Student: How does a small helical binder grip a surface where exposed alanines and a valine offer only modest nonpolar patches among charged side chains? The target is a nuclear transport factor 2 family protein from Nocardioides.

Target sequence: MSQIPVSQNPKDVVDELLAAVHADDQPRIEQVFHPELAIHEPENLPYPGTYRGVAGFHAIKAKIGELAELGIEDWDAVQAGDRVLVTMTGVFTSKRSGRTVRMPMVELYSVRDGRISEIDVFYKDTAKMSVLLAELS

Starting binder: SAREEARRLRARLTPRGRGYFDLFLRSFRRLRAYRRERGDDSDEDDDLAAYLAEFVEHFGDLDGVFKRRRR

Structure prediction before any mutation:
């Protein structure tokens, strides 16, 4: 399972990313991502804006990792027109305070040339996240 | 050149920072290969310079990425 077939439907591509992330398989993760990948994060969190390529994916993980331990629950992917709608619960435990927030999240995935080319990231409550990530112990 | 800049930048990184930087450069090389295959005539040096600027923007403030020299 080290390759992404050409012509694979968008949901299958997104499911492959989930499998690769669960396995912590960096080569598989890189193969799922389009070279032109763009990931859009909410502007009012400590990791705002657009991140590009697999390097951008790792940058987001590193920035979050300085502030919190991240777990993911209830990941589900559904085809939504030309995109894939991913719903999940992000479980963030602040490294500064030890508090845990369960955050409903949505990600909209686009697929181009059989690879993920765009991820638009939405948190249900960015104000709550901002408090959690900024608070001191 | 951007290649010289990349070498100087990498020399300023901790081992953790170099780990991220090497992944970053692999992402850049994949982009270049993709663009070459599609006939994109973008300047490789300009593309690399933009990638290096993005690396600094995203990783410049992370603890343990850049070496600490003086106080």
């Amino acid at each position: 399972m080290s390759q992404i077939p050409v012509s694979q439907n968008p949901k299958d591509v997104v499911d492959e990313l989930l499998a690769a992330v669960h396995a912590d398989d960096q080569p598989r993760i890189e193969q799922v991502f389009h070279p032109e990948l763009a990931i859009h994060e909410p502007e009012n969190l400590p990791y705002p804006g657009t991140y590009r390529g697999v390097a951008g994916f790792h940058a987001i993980k590193a920035k979050i990792g300085e502030l919190a331990e991240l777990g993911i629950e209830d990941w589900d992917a559904v085809q939504a027109g030309d995109r894939v709608l991913v719903t999940m619960t992000g479980v963030f435990t602040s490294k500064r305070s030890g508090r845990t927030v369960r955050m409903p999240m949505v990600e909209l995935y686009s697929v181009r040339d059989g690879r993920i080319s765009e991820i638009d990231v939405f948190y249900k409550d960015t104000a709550k996240m901002s408090v959690l990530l900024a608070e001191l112990s | 050149s951007a290649r010289e800049e990349a070498r100087r930048l990498r020399a300023r990184l901790t081992p953790r920072g170099r780990g991220y930087f090497d992944l970053f450069l692999r992402s850049f090389r994949r982009l270049r290969a993709y663009r070459r295959e599609r006939g994109d005539d973008s300047d490789e040096d300009d593309d690399l310079a933009a990638y290096l600027a993005e690396f600094v923007e995203h990783f410049g403030d992370l603890d343990g990425v850049f070496k600490r020299r003086r106080r």

Tutor: It has to cover those patches while accommodating the charges. All structures and outcomes here are model predictions, untested by experiment. Residues belong to the binder unless I assign them to the target.

Student: The opening round is H58N. His58, in helix 3, rests on target Tyr51 and makes a backbone hydrogen bond to target Lys63. Better binder or worse?

Tutor: Better, by prediction, so it becomes the running best. Asn58 keeps target Tyr51 and adds target Ala59, although the backbone bond goes, as do Glu54's contacts with target Arg52. The smaller amide may fit more comfortably.

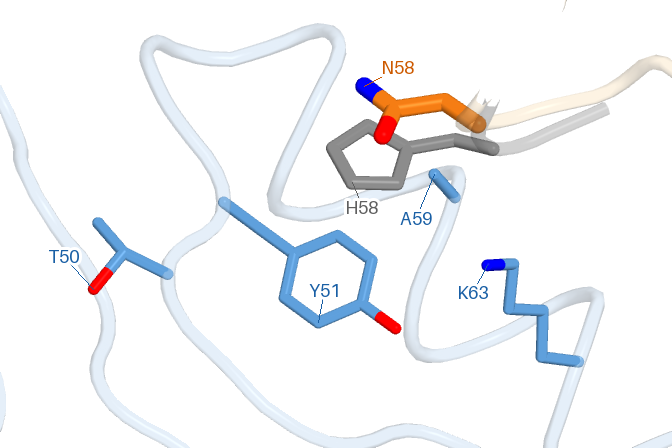
H58N beside target Tyr51, Ala59 and Lys63, with the old side chain gray, the new one orange and target residues blue. In every panel, a dashed line is a polar contact in that particular model; only those that persist from model to model count as bonds in the text.

Student: L31R replaces a helix 2 leucine lying against target Pro35 and Glu36. Is it affinity-enhancing, reducing or neutral?

Tutor: Neutral in the model, and not kept. Arg31 lies along target Glu36 and Arg52, where attraction to one and repulsion from the other may cancel.

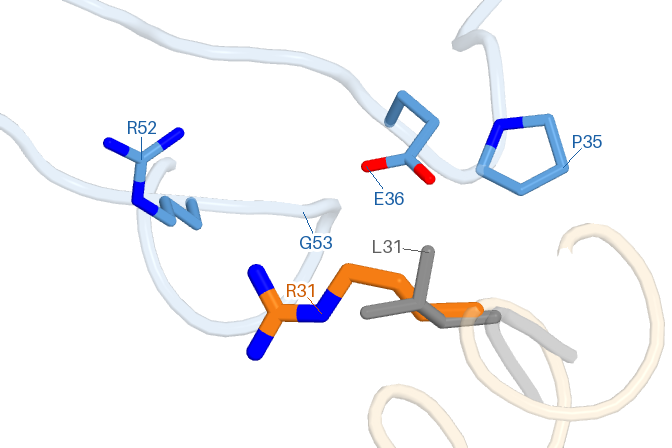
L31R near target Pro35, Glu36 and Arg52.

Student: Next, L31R joins G19A, R35Q and D63R. Gly19 has no steady contact, Arg35 forms a salt bridge with target Glu36, and Asp63 bonds through its backbone to target Glu66. Is affinity gained or lost?

Tutor: A gain is predicted, and all four carry forward. Ala19 stays off the target, Arg31 touches target Arg52, and Gln35 hydrogen-bonds to target Glu36. Arg63 keeps the backbone bond and leans on target Glu66, while Glu57 gains a backbone bond to target Lys63. Removing an acid beside a glutamate plausibly helps, but no single change can take the credit.

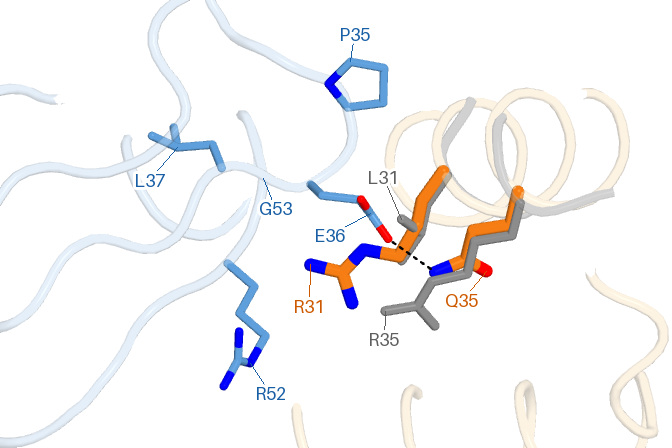
L31R and R35Q near target Pro35, Glu36 and Arg52.

Student: Consider L23S, R26Y, S27V and Y34A, all in helix 2. Leu23 covers target Ala55 and His58, Arg26 pairs with target Glu30, and Ser27 grazes target Arg52 through Ala55. Tyr34 lies across target His34, Pro35 and Glu36, hydrogen-bonding to target His34 and Asp113. Does association strengthen or weaken?

Tutor: It is predicted to weaken greatly, with no reliable placement of the binder. Removing nonpolar cover, a salt bridge and an aromatic ring together is probably too much.

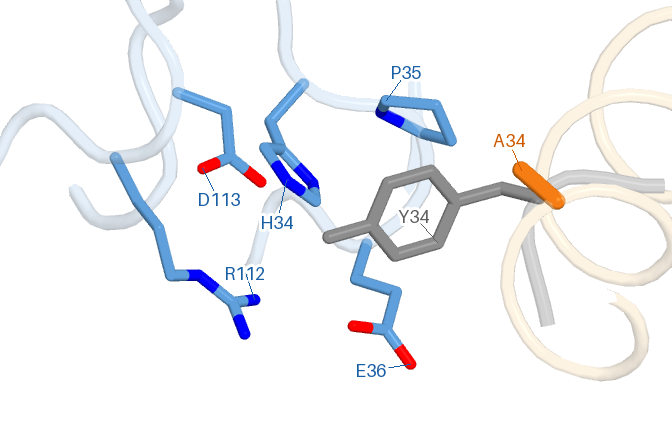
Y34A, laid onto the earlier pose, near target His34, Pro35, Glu36 and Asp113.

Student: L23P, R26N and S27V alter those same helix 2 contacts, while E57D shortens the residue whose backbone bonds to target Lys63. Better or worse?

Tutor: Far worse in the prediction, with no trustworthy arrangement. Proline at 23 could distort the helix, though the changes cannot be separated.

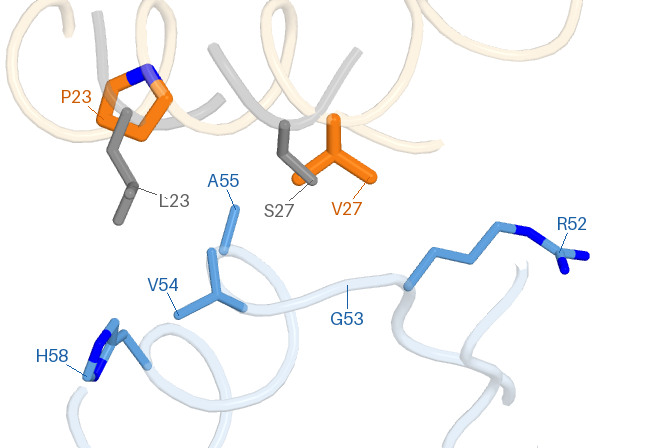
S27V and L23P near target Val54, Ala55 and His58.

Student: How would you categorise Y34R with R63D? Tyr34 covers the target loop around Pro35, and Arg63 leans on target Glu66.

Tutor: Strongly affinity-reducing, as computed, and the binder's position is uncertain. Losing the flat ring, restoring an acid beside target Glu66, or both could be responsible.

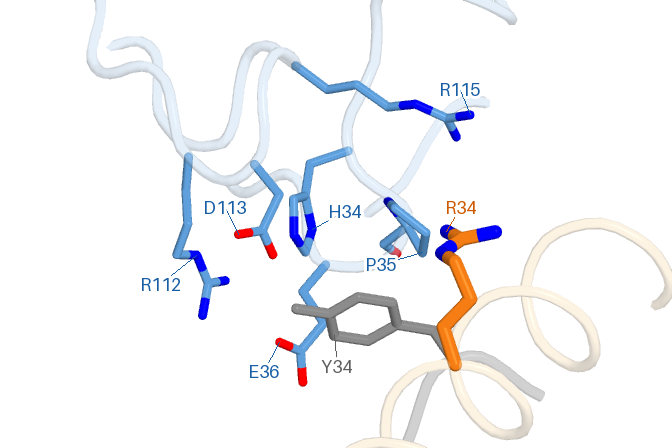
Y34R, laid onto the earlier pose, near target His34, Pro35, Arg112 and Asp113.

Student: Does L23M gain or lose affinity, given Leu23's contact with target Ala55 and His58?

Tutor: It loses predicted affinity. Met23 touches the same residues, so the contacts do not explain the drop.

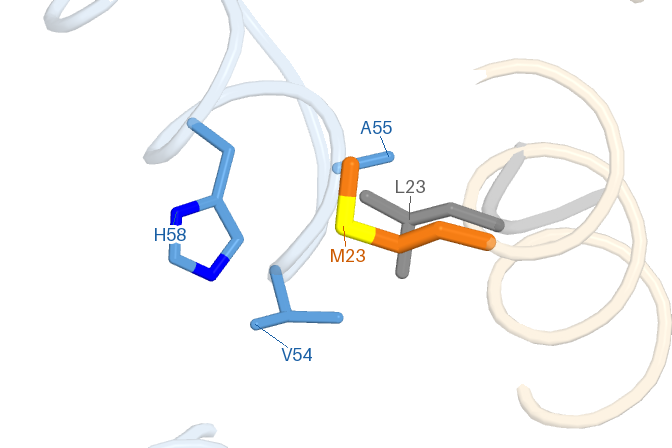
L23M near target Val54, Ala55 and His58.

Student: Leu62, in the loop after helix 3, nestles against target Ala62, Lys63 and Glu66. Does L62M strengthen or weaken association?

Tutor: It weakens the modelled association sharply. Met62 retains only target Ala62, and the Arg31 contact and Glu57 bond disappear. Leucine's branched shape seems to fill this spot better than a flexible chain.

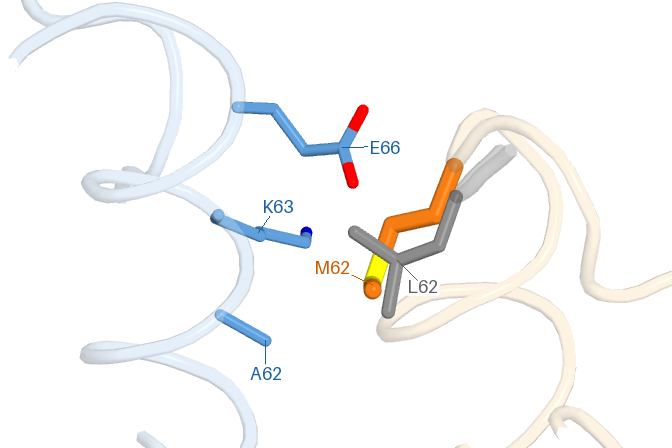
L62M near target Ala62, Lys63 and Glu66.

Student: Its neighbour Asp61 only brushes target Glu66. Does D61W make a better or worse binder?

Tutor: A much worse one, the model says. Trp61 reaches target Lys63 and Glu66, but Glu57's bond and Asn58's contact with target Ala59 are lost. The bulky ring may displace helix 3, so added contact can carry a cost.

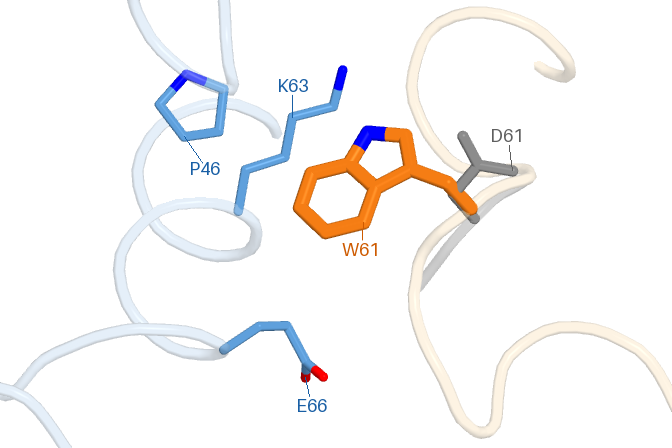
D61W near target Pro46, Lys63 and Glu66.

Student: L23F puts a ring in place of the leucine on target Ala55 and His58. Enhancing, reducing or neutral?

Tutor: Reducing, by prediction. Phe23 merely skims target Gln26 and Glu30. Phe24 picks up target Val54 and His58, but Arg26's salt bridge and Asn58's contact with target Tyr51 go. The ring apparently cannot occupy leucine's place.

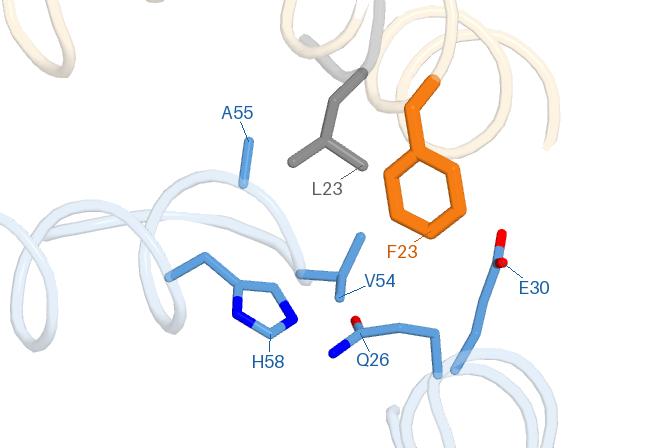
L23F near target Gln26, Glu30, Ala55 and His58.

Student: Gln35 hydrogen-bonds to target Glu36. Does Q35T gain or lose affinity?

Tutor: The model expects a loss. Thr35 hardly reaches target Glu36, and Glu57's bond goes, although Arg38 gains a salt bridge with target Asp113. Threonine is probably too short.

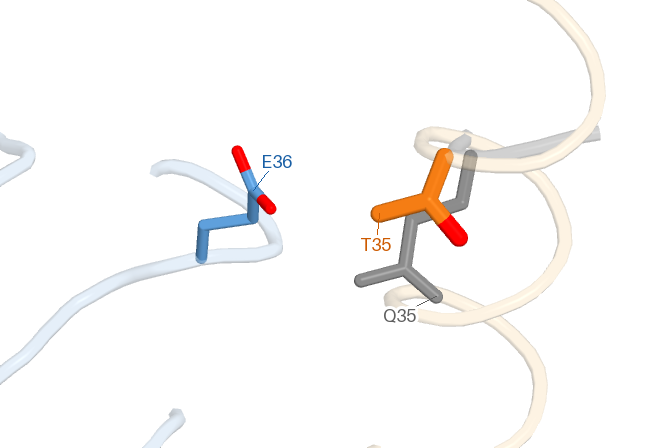
Q35T beside target Glu36.

Student: Phe24, in helix 2, sits on target Ala55. Does F24Y strengthen or weaken association?

Tutor: It weakens it greatly in the prediction. Tyr24 still meets target Ala55, but Glu57's bond and Asn58's contact with target Ala59 vanish. Perhaps the hydroxyl cannot be accommodated without shifting the helices.

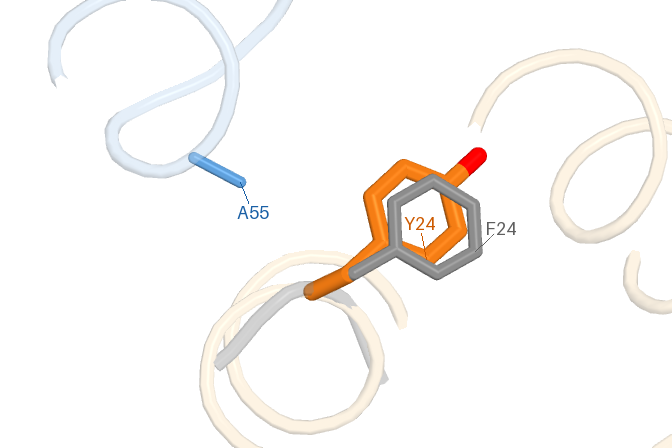
F24Y beside target Ala55.

Student: Now R31K with R63Q. Arg31 touches target Arg52, and Arg63 rests on target Glu66. Better or worse?

Tutor: Worse, as modelled. Lys31 just grazes target Pro35, Gln63 keeps only the backbone bond, and Glu57's bond is lost, though Tyr20 gains target Ala62. Arginine's broad tip may pack better at either position.

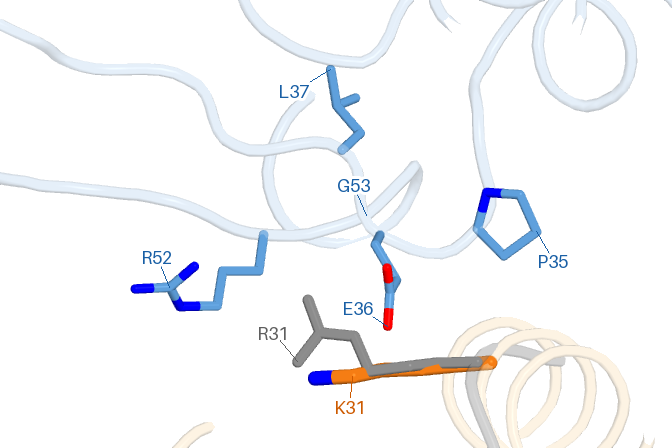
R31K near target Pro35, Glu36 and Arg52.

Student: R26N alone replaces the arginine paired with target Glu30. Which category?

Tutor: Affinity-reducing in the model. Asn26 still hydrogen-bonds to target Glu30, but a neutral amide probably cannot match the attraction between opposite charges.

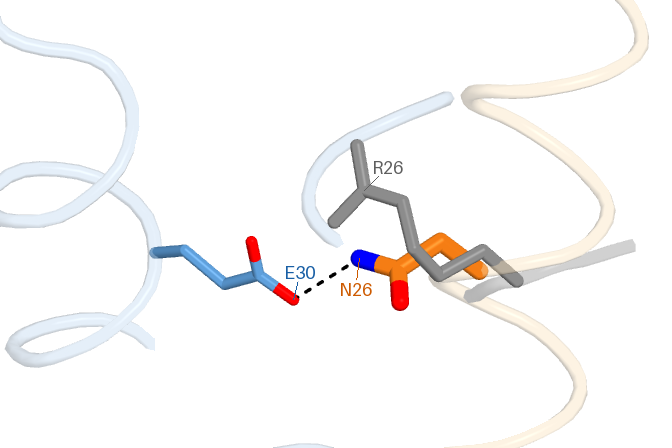
R26N beside target Glu30.

Student: Ser27 makes only glancing contact with target Arg52 through Ala55. Does S27P gain or lose affinity?

Tutor: It gains predicted affinity and becomes the running best. Pro27 settles on target Val54, and Phe24 extends to target Val54 and His58, while Leu23's contacts and Arg26's salt bridge drop out. Proline usually strains a helix, but here its compact nonpolar ring seems to suit the valine.

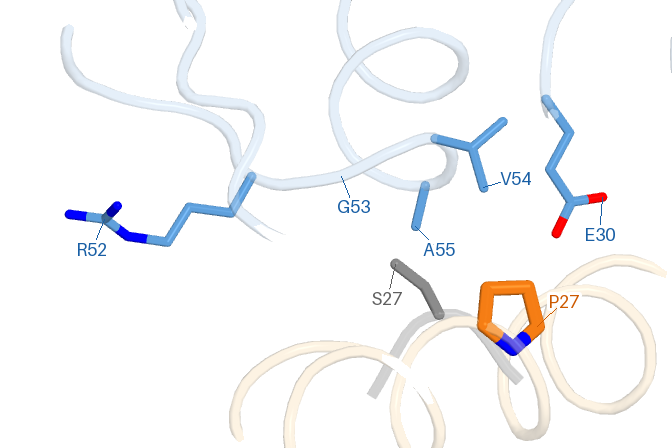
S27P near target Gly53, Val54 and Ala55.

Student: L62R replaces the leucine against target Ala62, Lys63 and Glu66. Stronger or weaker association?

Tutor: Far weaker, by prediction, with no dependable bound arrangement. Despite the nearby glutamate, this spot appears to need leucine's nonpolar shape, as methionine also suggests.

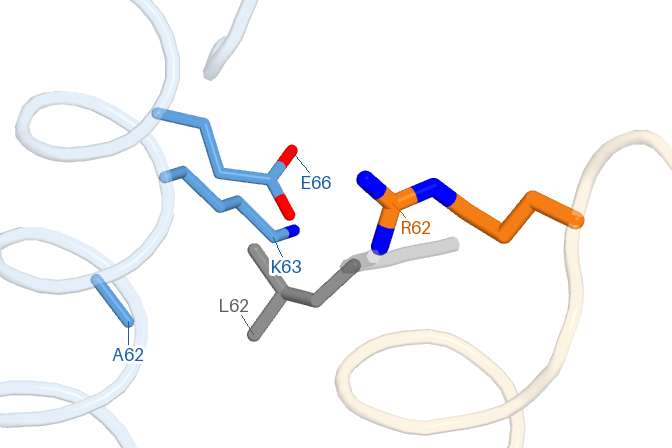
L62R, laid onto the earlier pose, near target Ala62, Lys63 and Glu66.

Student: Gln35 now both bonds to and rests on target Glu36. Does Q35Y make the binder better or worse?

Tutor: Much worse in the model, which cannot place it with confidence. Together with threonine's result, this suggests the position needs a slender polar side chain with enough reach.

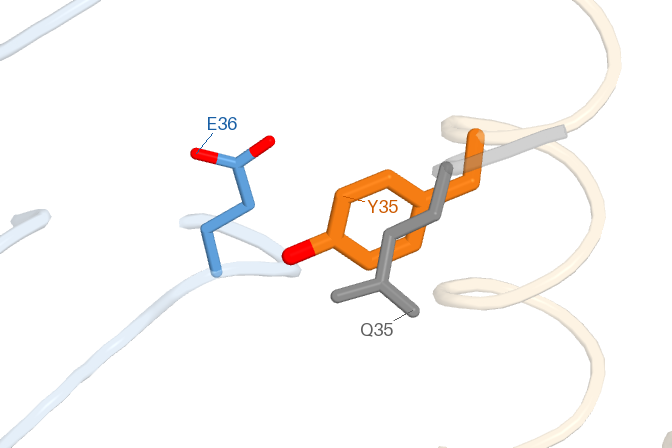
Q35Y beside target Glu36.

Student: How do you categorise R30E with V56L? Arg30 currently forms a salt bridge with target Glu30, while Val56, in helix 3, has no steady target contact.

Tutor: Affinity-enhancing, as computed, so both are kept. Neither new residue touches the target consistently, and Arg26 again pairs with target Glu30. The binder's new glutamate might orient Arg26, or Leu56 might stabilise the fold, but the contacts do not settle the cause.

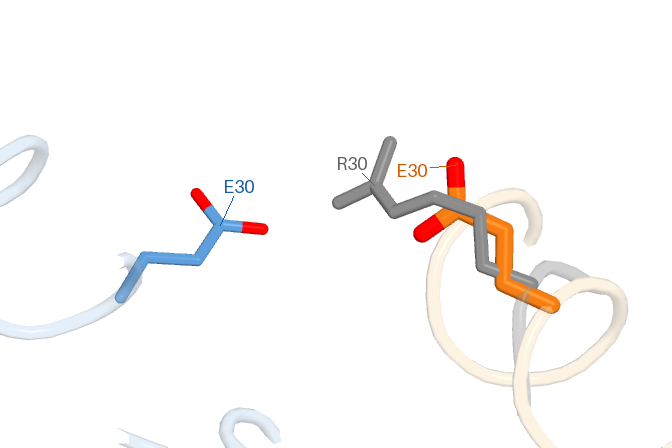
R30E beside target Glu30.

Student: Which design is best overall?

Tutor: That one, carrying G19A, S27P, R30E, L31R, R35Q, V56L, H58N and D63R. It is predicted to bind far better than the start, with a confidently modelled interface.

Final binder: SAREEARRLRARLTPRGRAYFDLFLRPFRERRAYQRERGDDSDEDDDLAAYLAEFLENFGDLRGVFKRRRR

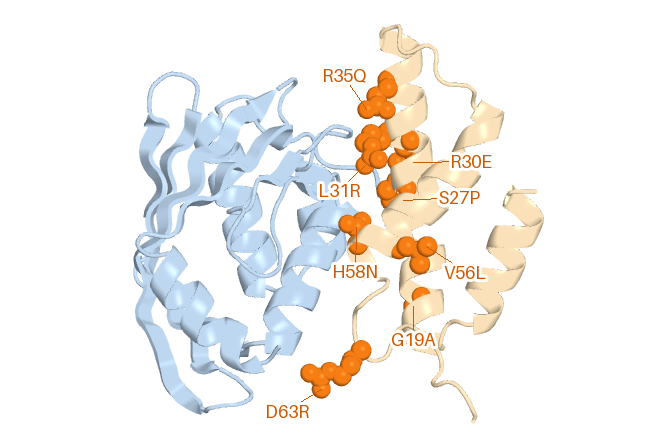
The whole final complex, with the target pale blue, the binder pale orange and side chains differing from the start as orange spheres.

Student: What does this target want from a binder?

Tutor: The predictions favor nonpolar cover for the target helix running from Val54 to Glu66. Phe24 and Pro27 cover its Val54 end, Phe59 covers its Ala55 and Ala59, and branched Leu62 fits against its Ala62, Lys63 and Glu66. A small amide suits position 58, and Glu57 and Arg63 supply backbone hydrogen bonds.

At the target's acidic edge, they favor Arg26 for target Glu30 and Gln35 for target Glu36. Tyr34 and Arg31 lie over target Pro35 and Glu36, although the evidence for needing them, or arginine at 63, comes from combined changes.

They disfavor methionine or phenylalanine at 23, a hydroxyl on Phe24, asparagine at 26, threonine or tyrosine at 35, tryptophan at 61, and methionine or arginine at 62. Close fit appears to matter more here than added bulk.